# Refining a minibinder against an ArsR/SmtB family transcription factor

Target, an ArsR/SmtB family transcription factor from Streptosporangiaceae (possibly a single domain): MSDLAAGRIEAVRRGLPSSAIAQDAGHLLALLGDPGRIRLLAALSAADELCVRDLADVIGRNASAVSHALRMLRGHRIVRVRRAGRLAYYRLADTHVRSLLQLAITHVTHPPRSFPDV

Starting minibinder, 68 residues: PEWEKYGLTEDEFWQALVAAELAIADAEDVDGEPTPEQRAAYREAVREYIPDPEVRERFLREEFPDLQ

The two are predicted to dock like this:
């Protein structure tokens, strides 16, 4: 193996995410791998904020299912909650979550074309 | 409707659910690990809207099964 090839391989090795980061990223993607959660997050992306009752209505799910999904997503910092009196409004936690969601939807809506190197 | 199995009005059902969710979120927002009392606060939050203990326990069991 040439010195240039060894140097390139070592640079790649040093740039890898740690095992902990890779696990966290994998867990995030697994959380998004549920059609019901995708629809819930898409509703929040479109409306900016929704209360639990309106979310249940929009996505056609019962209160337990929506509440459970929101607890899981909030615990993993995918959504945030804001209190307004007796109401709770949920929104996407940040622009990175919104962008990741939109890229996934765009990808499946516009099937990939040939790429020269992939 | 979802609230009818508990004998609740629609308003009572959603207020109880939201009160529980906010109490759970409060417990998650504490610095460090929440205490057992903080983790259980959602059960007390529901009592304001569902005072009957039999109905309240059924509501908590069915709507928050992951926390029982």

The site on the target combines small residues (Ala63, Ser64, Ser67), hydrophobic ones (Val52, Val81, Leu87) and positively charged arginines (Arg53, Arg71, Arg74, Arg83, Arg86). The binder meets it mainly through helix 1, with help from helix 3 and its loops.

All structures here are computed, and each outcome comes from assessing a modelled interface, with nothing measured. Every candidate adds one mutation to the running best, which at first is the starting design.

## 1. Glu28 to Phe

The binder's Glu28, in the loop after helix 1, forms a salt bridge with the target's Arg74. Changing it to Phe is predicted to weaken binding greatly. No reliable complex emerges, perhaps because a neutral ring cannot replace the charge pairing.

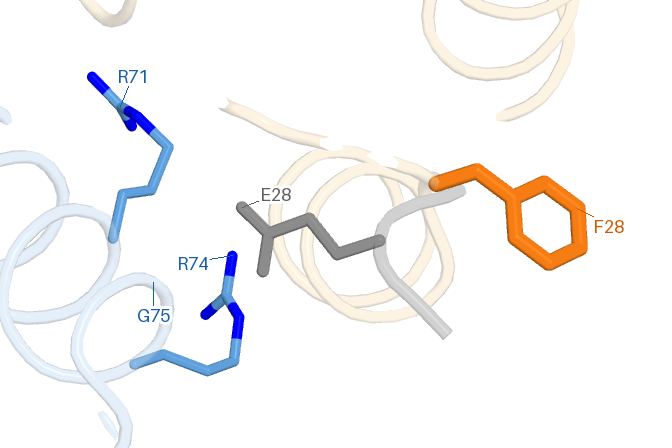
Glu28 to Phe overlaid on the earlier pose near target Arg71 and Arg74, with the old side chain gray, the new one orange and target residues blue. Dashes in these pictures mark polar contacts in a single prediction; the text counts only contacts that most of the models share.

## 2. Glu21 to Phe

On helix 1, Glu21 hydrogen-bonds to the target's Ser67 and pairs with its Arg71 and Arg74. The Phe candidate ranks far lower, and its placement is uncertain. A hydrophobic ring probably leaves those polar partners unsatisfied.

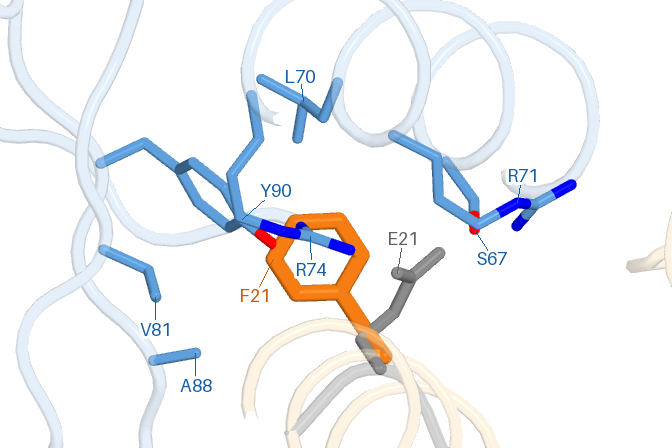
Glu21 to Phe overlaid on the earlier pose, among target Ser67, Arg71, Arg74 and Tyr90.

## 3. Leu17 to Phe

Leu17, also on helix 1, rests against the target's Ala63. With Phe here, predicted binding is stronger, and this candidate becomes the running best.

The ring keeps that contact and extends to target Ser64 and Ser67, whose small side chains likely leave room for a broad, flat group. Elsewhere, the binder's Glu21 gains a hydrogen bond to target Tyr90, while some packing against target Arg71 and Arg74 is lost.

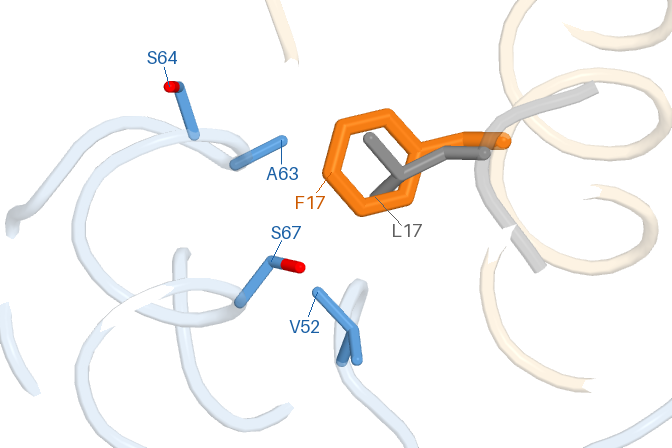
Leu17 to Phe, with target Val52, Ala63, Ser64 and Ser67.

## 4. Glu63 to Leu

In helix 3, the binder's Glu63 makes a backbone hydrogen bond to the target's Ser64. The predicted effect of Leu is strongly negative. That bond survives, but binder Glu2 loses contacts with target Asn62 and Ala63, and binder Phe13 leaves Ala63 too. A hydrophobic side chain here may shift how neighboring parts of the binder sit.

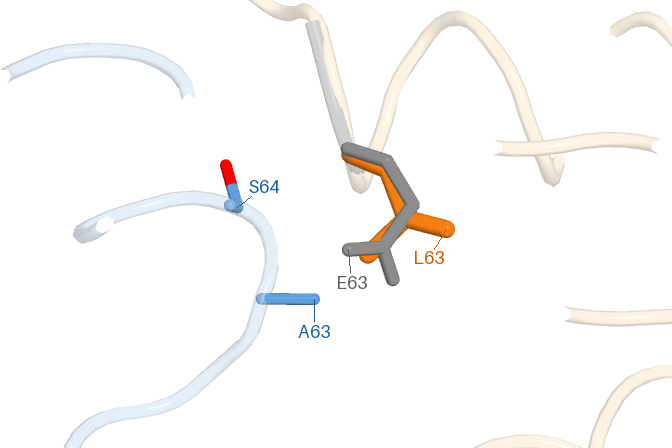
Glu63 to Leu, beside target Ala63 and Ser64.

## 5. Glu63 to Tyr

The same Glu63, with its backbone bond to target Ser64, now becomes Tyr. This mutation is predicted to be very damaging, and the model finds no convincing way to seat the binder. Together with Leu, it suggests that the position prefers an acid to a bulky neutral group.

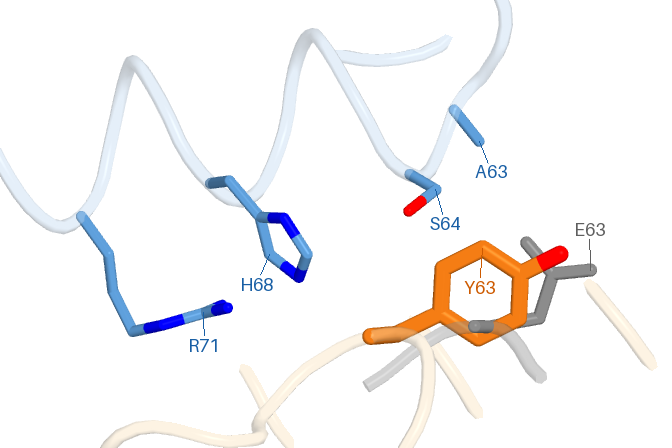
Glu63 to Tyr, with target Ala63, Ser64, His68 and Arg71.

## 6. Phe64 to Tyr

The binder's loop residue Phe64 only grazes the target's Ser64, Ser67 and Arg71, and Tyr adds a hydroxyl to its ring. Predicted binding is much weaker. There is no trustworthy bound structure, and the light original contacts do not explain so large an effect.

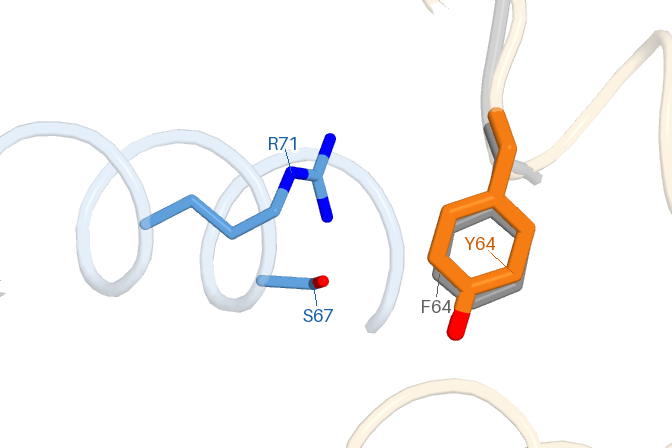
Phe64 to Tyr overlaid on the earlier pose, near target Ser67 and Arg71.

## 7. Glu21 to Lys

In the running best, Glu21 hydrogen-bonds to target Ser67 and Tyr90 and forms a salt bridge with target Arg71. Reversing its charge with Lys is predicted to weaken binding sharply, leaving the binding mode unresolved. Repulsion from the arginine may contribute, but the Phe result points to a shared cause: loss of the carboxylate that links these partners.

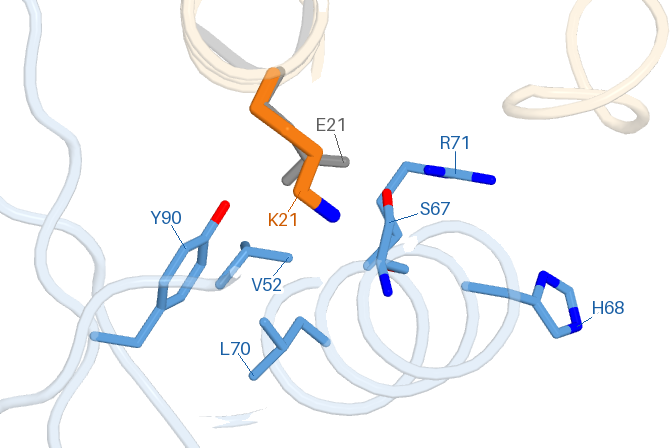
Glu21 to Lys overlaid on the earlier pose, among target Ser67, Arg71 and Tyr90.

## 8. Glu48 to Pro

Glu48 lies in the binder's helix 2 and has no persistent contact with the target. With Pro in its place, the candidate ranks far lower. Pro has no regular partner either, and binder Phe13 loses its packing against target Ala63. Proline lacks a backbone NH and may distort the helix, though losing the acid could also matter.

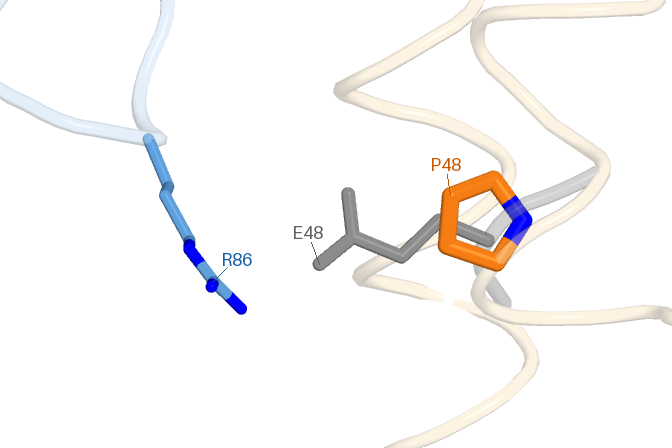
Glu48 to Pro, with target Arg86.

## 9. Leu22 to Phe

From helix 1, Leu22 lies against the target's Arg83 and Ala88. Phe has a strongly negative predicted effect, and no dependable arrangement of the two proteins is found. The rigid ring may fit these strands less well than the smaller, more flexible leucine.

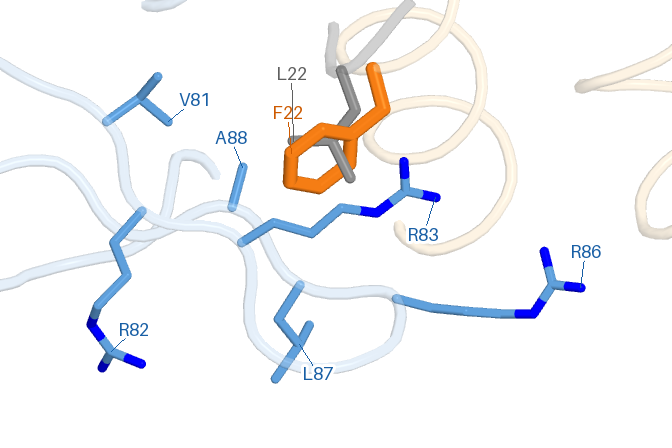
Leu22 to Phe, with target Arg83, Arg86, Leu87 and Ala88.

## 10. Ala25 to Arg

Late in helix 1, Ala25 lightly brushes the target's Arg74 and Val81. Arg is predicted to be severely damaging. The binder cannot be placed with confidence, plausibly because a long, positive side chain is crowded here and sits beside another positive charge.

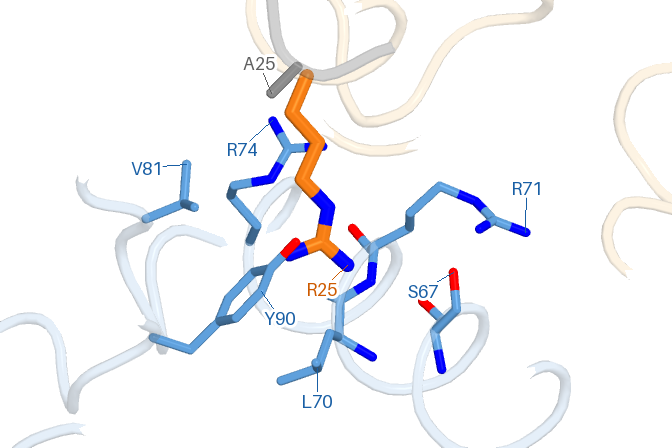
Ala25 to Arg overlaid on the earlier pose, near target Arg71, Arg74 and Val81.

## 11. Glu48 to Lys

Glu48, the helix 2 residue without a regular target partner, now changes to Lys. Predicted binding is far weaker, with no well-defined complex. Lysine suits helices, so helix breaking cannot account for both mutations here. Both remove a negative charge, which might matter for the fold or for attraction to this arginine-rich site, but the contacts offer no explanation.

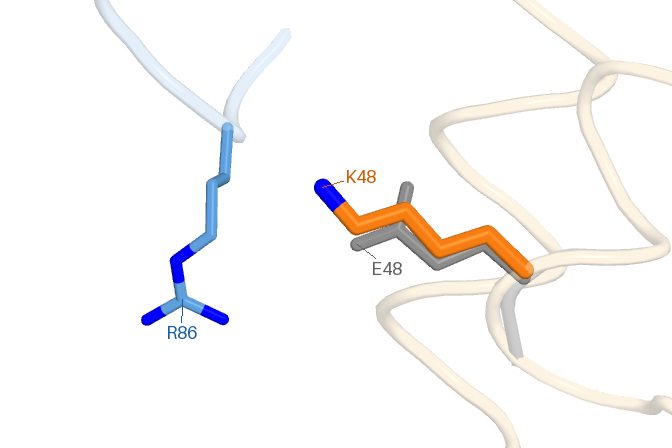
Glu48 to Lys, with target Arg86.

## 12. Val18 to Ala

Val18, in the middle of helix 1, touches the target's Leu87. Trimming it to Ala is predicted to strengthen binding greatly. The running best now carries both Phe17 and Ala18.

Ala18 itself only skims target Arg86 and Leu87, but binder Leu22 now packs against both, and binder Ala25 gains a backbone hydrogen bond to target Arg74. Binder Phe13 loses contact with target Ala63. The smaller residue probably lets the helix settle closer, and alanine's greater preference for helices may help.

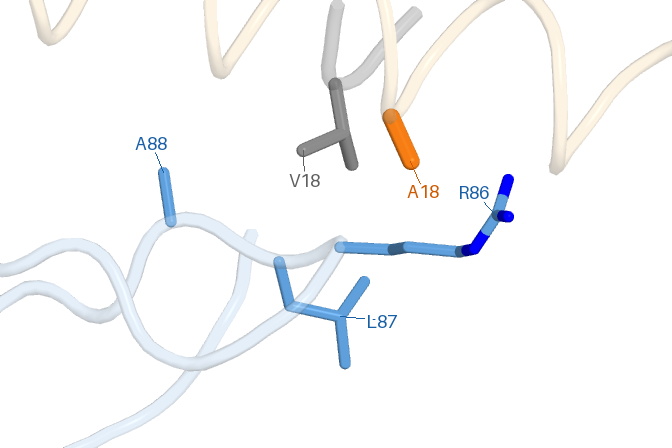
Val18 to Ala, beside target Arg86, Leu87 and Ala88.

## 13. Trp14 to Asp

Trp14 of helix 1 lies against the target's Arg53 and Ala63. The Asp candidate ranks far lower and yields no credible bound pose. Although an acid could in principle pair with the arginine, it apparently cannot make up for the broad packing surface of tryptophan.

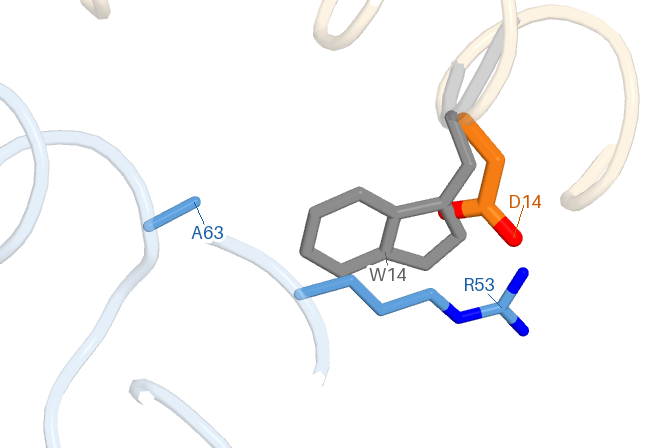
Trp14 to Asp overlaid on the earlier pose, near target Arg53 and Ala63.

## 14. Asp66 to Leu

In the binder's C-terminal loop, Asp66 touches target His68 and forms a salt bridge with target Arg71. The predicted effect of Leu is negative. It keeps the histidine contact but cannot make the bridge. Binder Glu21 also loses its bridge to that arginine, and hydrogen bonds from binder Glu2 and Tyr49 disappear. The acid likely helps hold target Arg71 in position.

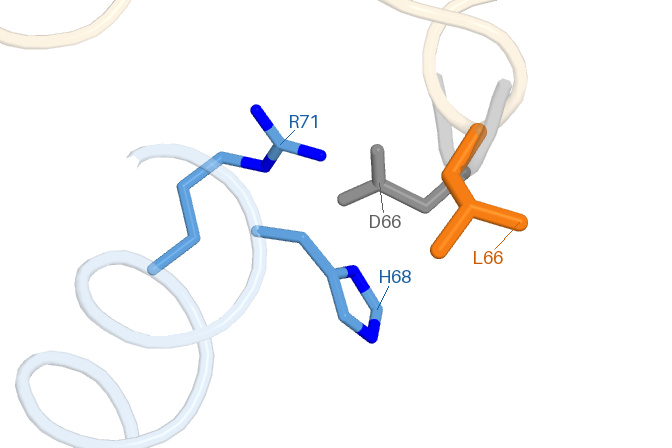
Asp66 to Leu, with target His68 and Arg71.

## 15. Ala27 to Glu

Just past helix 1, Ala27 makes a backbone hydrogen bond to the target's Arg74. Glu is predicted to weaken binding. It retains that bond and adds a salt bridge to target Arg71, which binder Val30 now touches too. However, binder Glu21 and Asp66 lose their bridges to the same arginine, and binder Glu2 loses a hydrogen bond. The new acid seems to compete for a partner already well served.

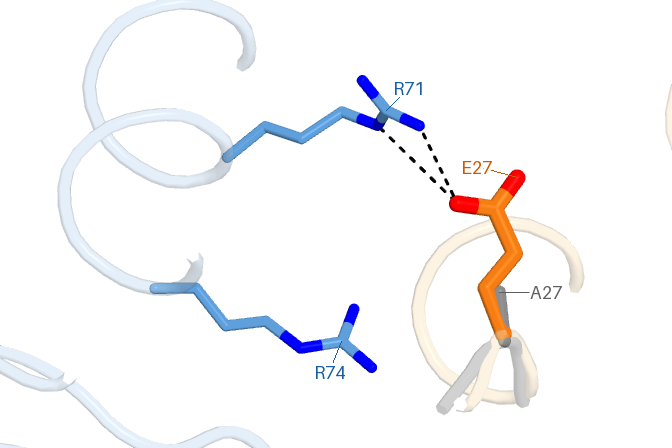
Ala27 to Glu, with target Arg71 and Arg74.

## 16. Asp26 to Asn

Asp26 ends helix 1 and forms a salt bridge with the target's Arg83. Asn is predicted to be tolerated, ranking about the same, so the running best keeps Asp. The amide hydrogen-bonds to that arginine, which also gains a backbone bond from binder Ala25 and a salt bridge from binder Asp29. These neighbors may compensate for the missing charge.

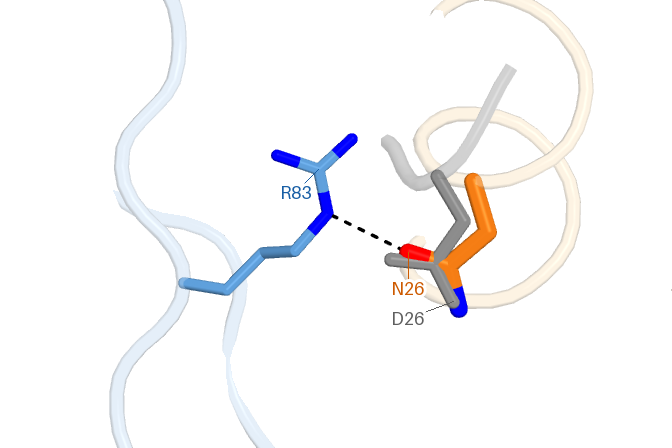
Asp26 to Asn, beside target Arg83.

## 17. Ala18 to Gly

The binder's Ala18 makes only glancing contact with target Arg86 and Leu87. With Gly, predicted binding is essentially unchanged, and Ala stays. Gly just reaches the arginine, while binder Trp14 gains contact with target Val52 and binder Ala25 loses contact with target Val81. This fits the idea that position 18 mainly needs to leave room.

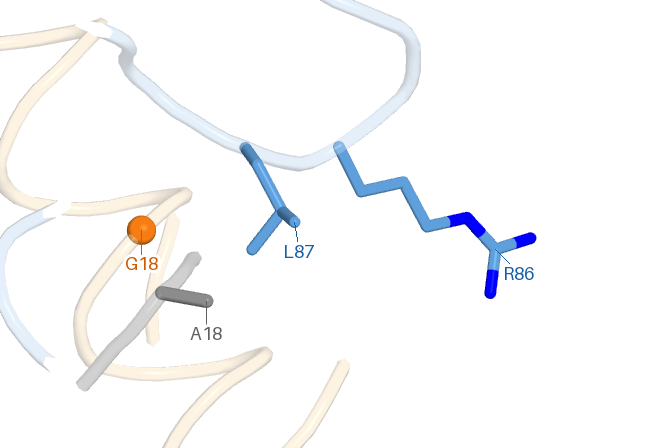
Ala18 to Gly, with target Arg86 and Leu87.

## 18. Ala25 to Asp

In the running best, Ala25 makes a backbone hydrogen bond to target Arg74 and sits against target Val81. Asp is predicted to be highly damaging. It forms a salt bridge with that arginine and keeps the valine contact, but binder Glu21 loses its bonds to target Ser67 and Arg71, and binder Leu22 leaves target Leu87. Since both charges fare poorly here, a small, neutral residue probably fits best.

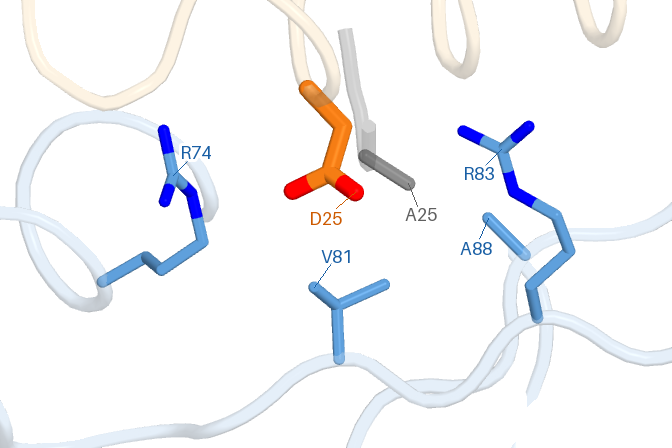
Ala25 to Asp, among target Arg74, Val81, Arg83 and Ala88.

## 19. Glu63 to Gln

The binder's Glu63 still makes its backbone bond to target Ser64, and Gln offers a similar shape without the charge. The candidate ranks lower. The bond persists and helix 1 gains some packing, but binder Ala25 loses its contacts with target Arg74 and Val81. Every replacement tried here removes the acid, suggesting a role for charge that the direct contacts do not reveal.

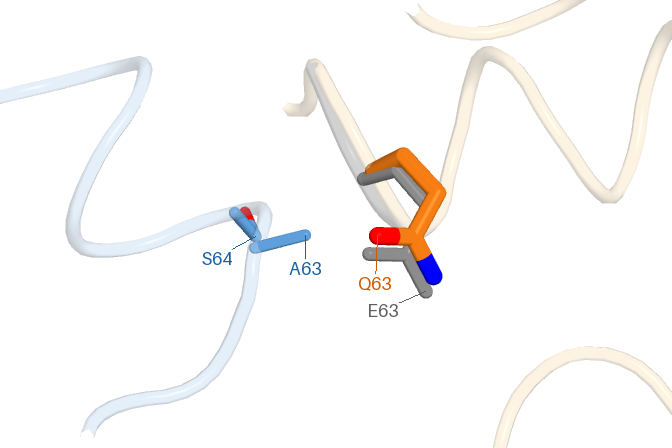
Glu63 to Gln, beside target Ala63 and Ser64.

## The final design

The best design carries Leu17 to Phe and Val18 to Ala. It ranks far higher than the start, and its interface is predicted with confidence.

Final sequence: PEWEKYGLTEDEFWQAFAAAELAIADAEDVDGEPTPEQRAAYREAVREYIPDPEVRERFLREEFPDLQ

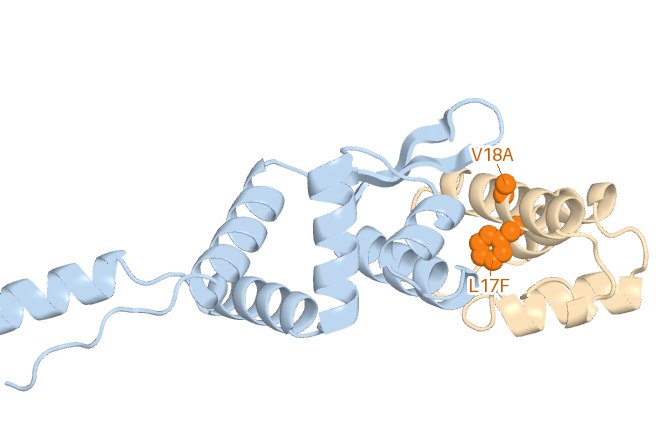
The final complex, with the target pale blue, the binder pale orange and the Phe17 and Ala18 side chains as orange spheres.

## What this target wants from a binder

The predictions favor a helix that mixes large and small side chains. Aromatic Trp14 and Phe17 cover the surface around target Ala63, while Leu22 fits against target Arg83, Arg86, Leu87 and Ala88. Binder position 18 does best with Ala or Gly, and position 25 with Ala.

They also favor well-placed acids. Binder Glu21 links target Ser67, Tyr90 and Arg71, and binder Asp66 shares that arginine. Binder Glu10, never varied, pairs with target Arg53, and either Asp or Asn at binder position 26 serves target Arg83. Backbone hydrogen bonds from binder positions 24, 25 and 27 engage target Arg74.

The models argue against extra bulk at binder positions 18, 22 and 25, against removing the acids at 21 and 66, and against new salt bridges that displace existing ones. They also favor keeping the binder's Glu28, Glu48, Glu63 and Phe64, whose tested replacements rank lower even though these side chains have no prominent contacts in the final interface.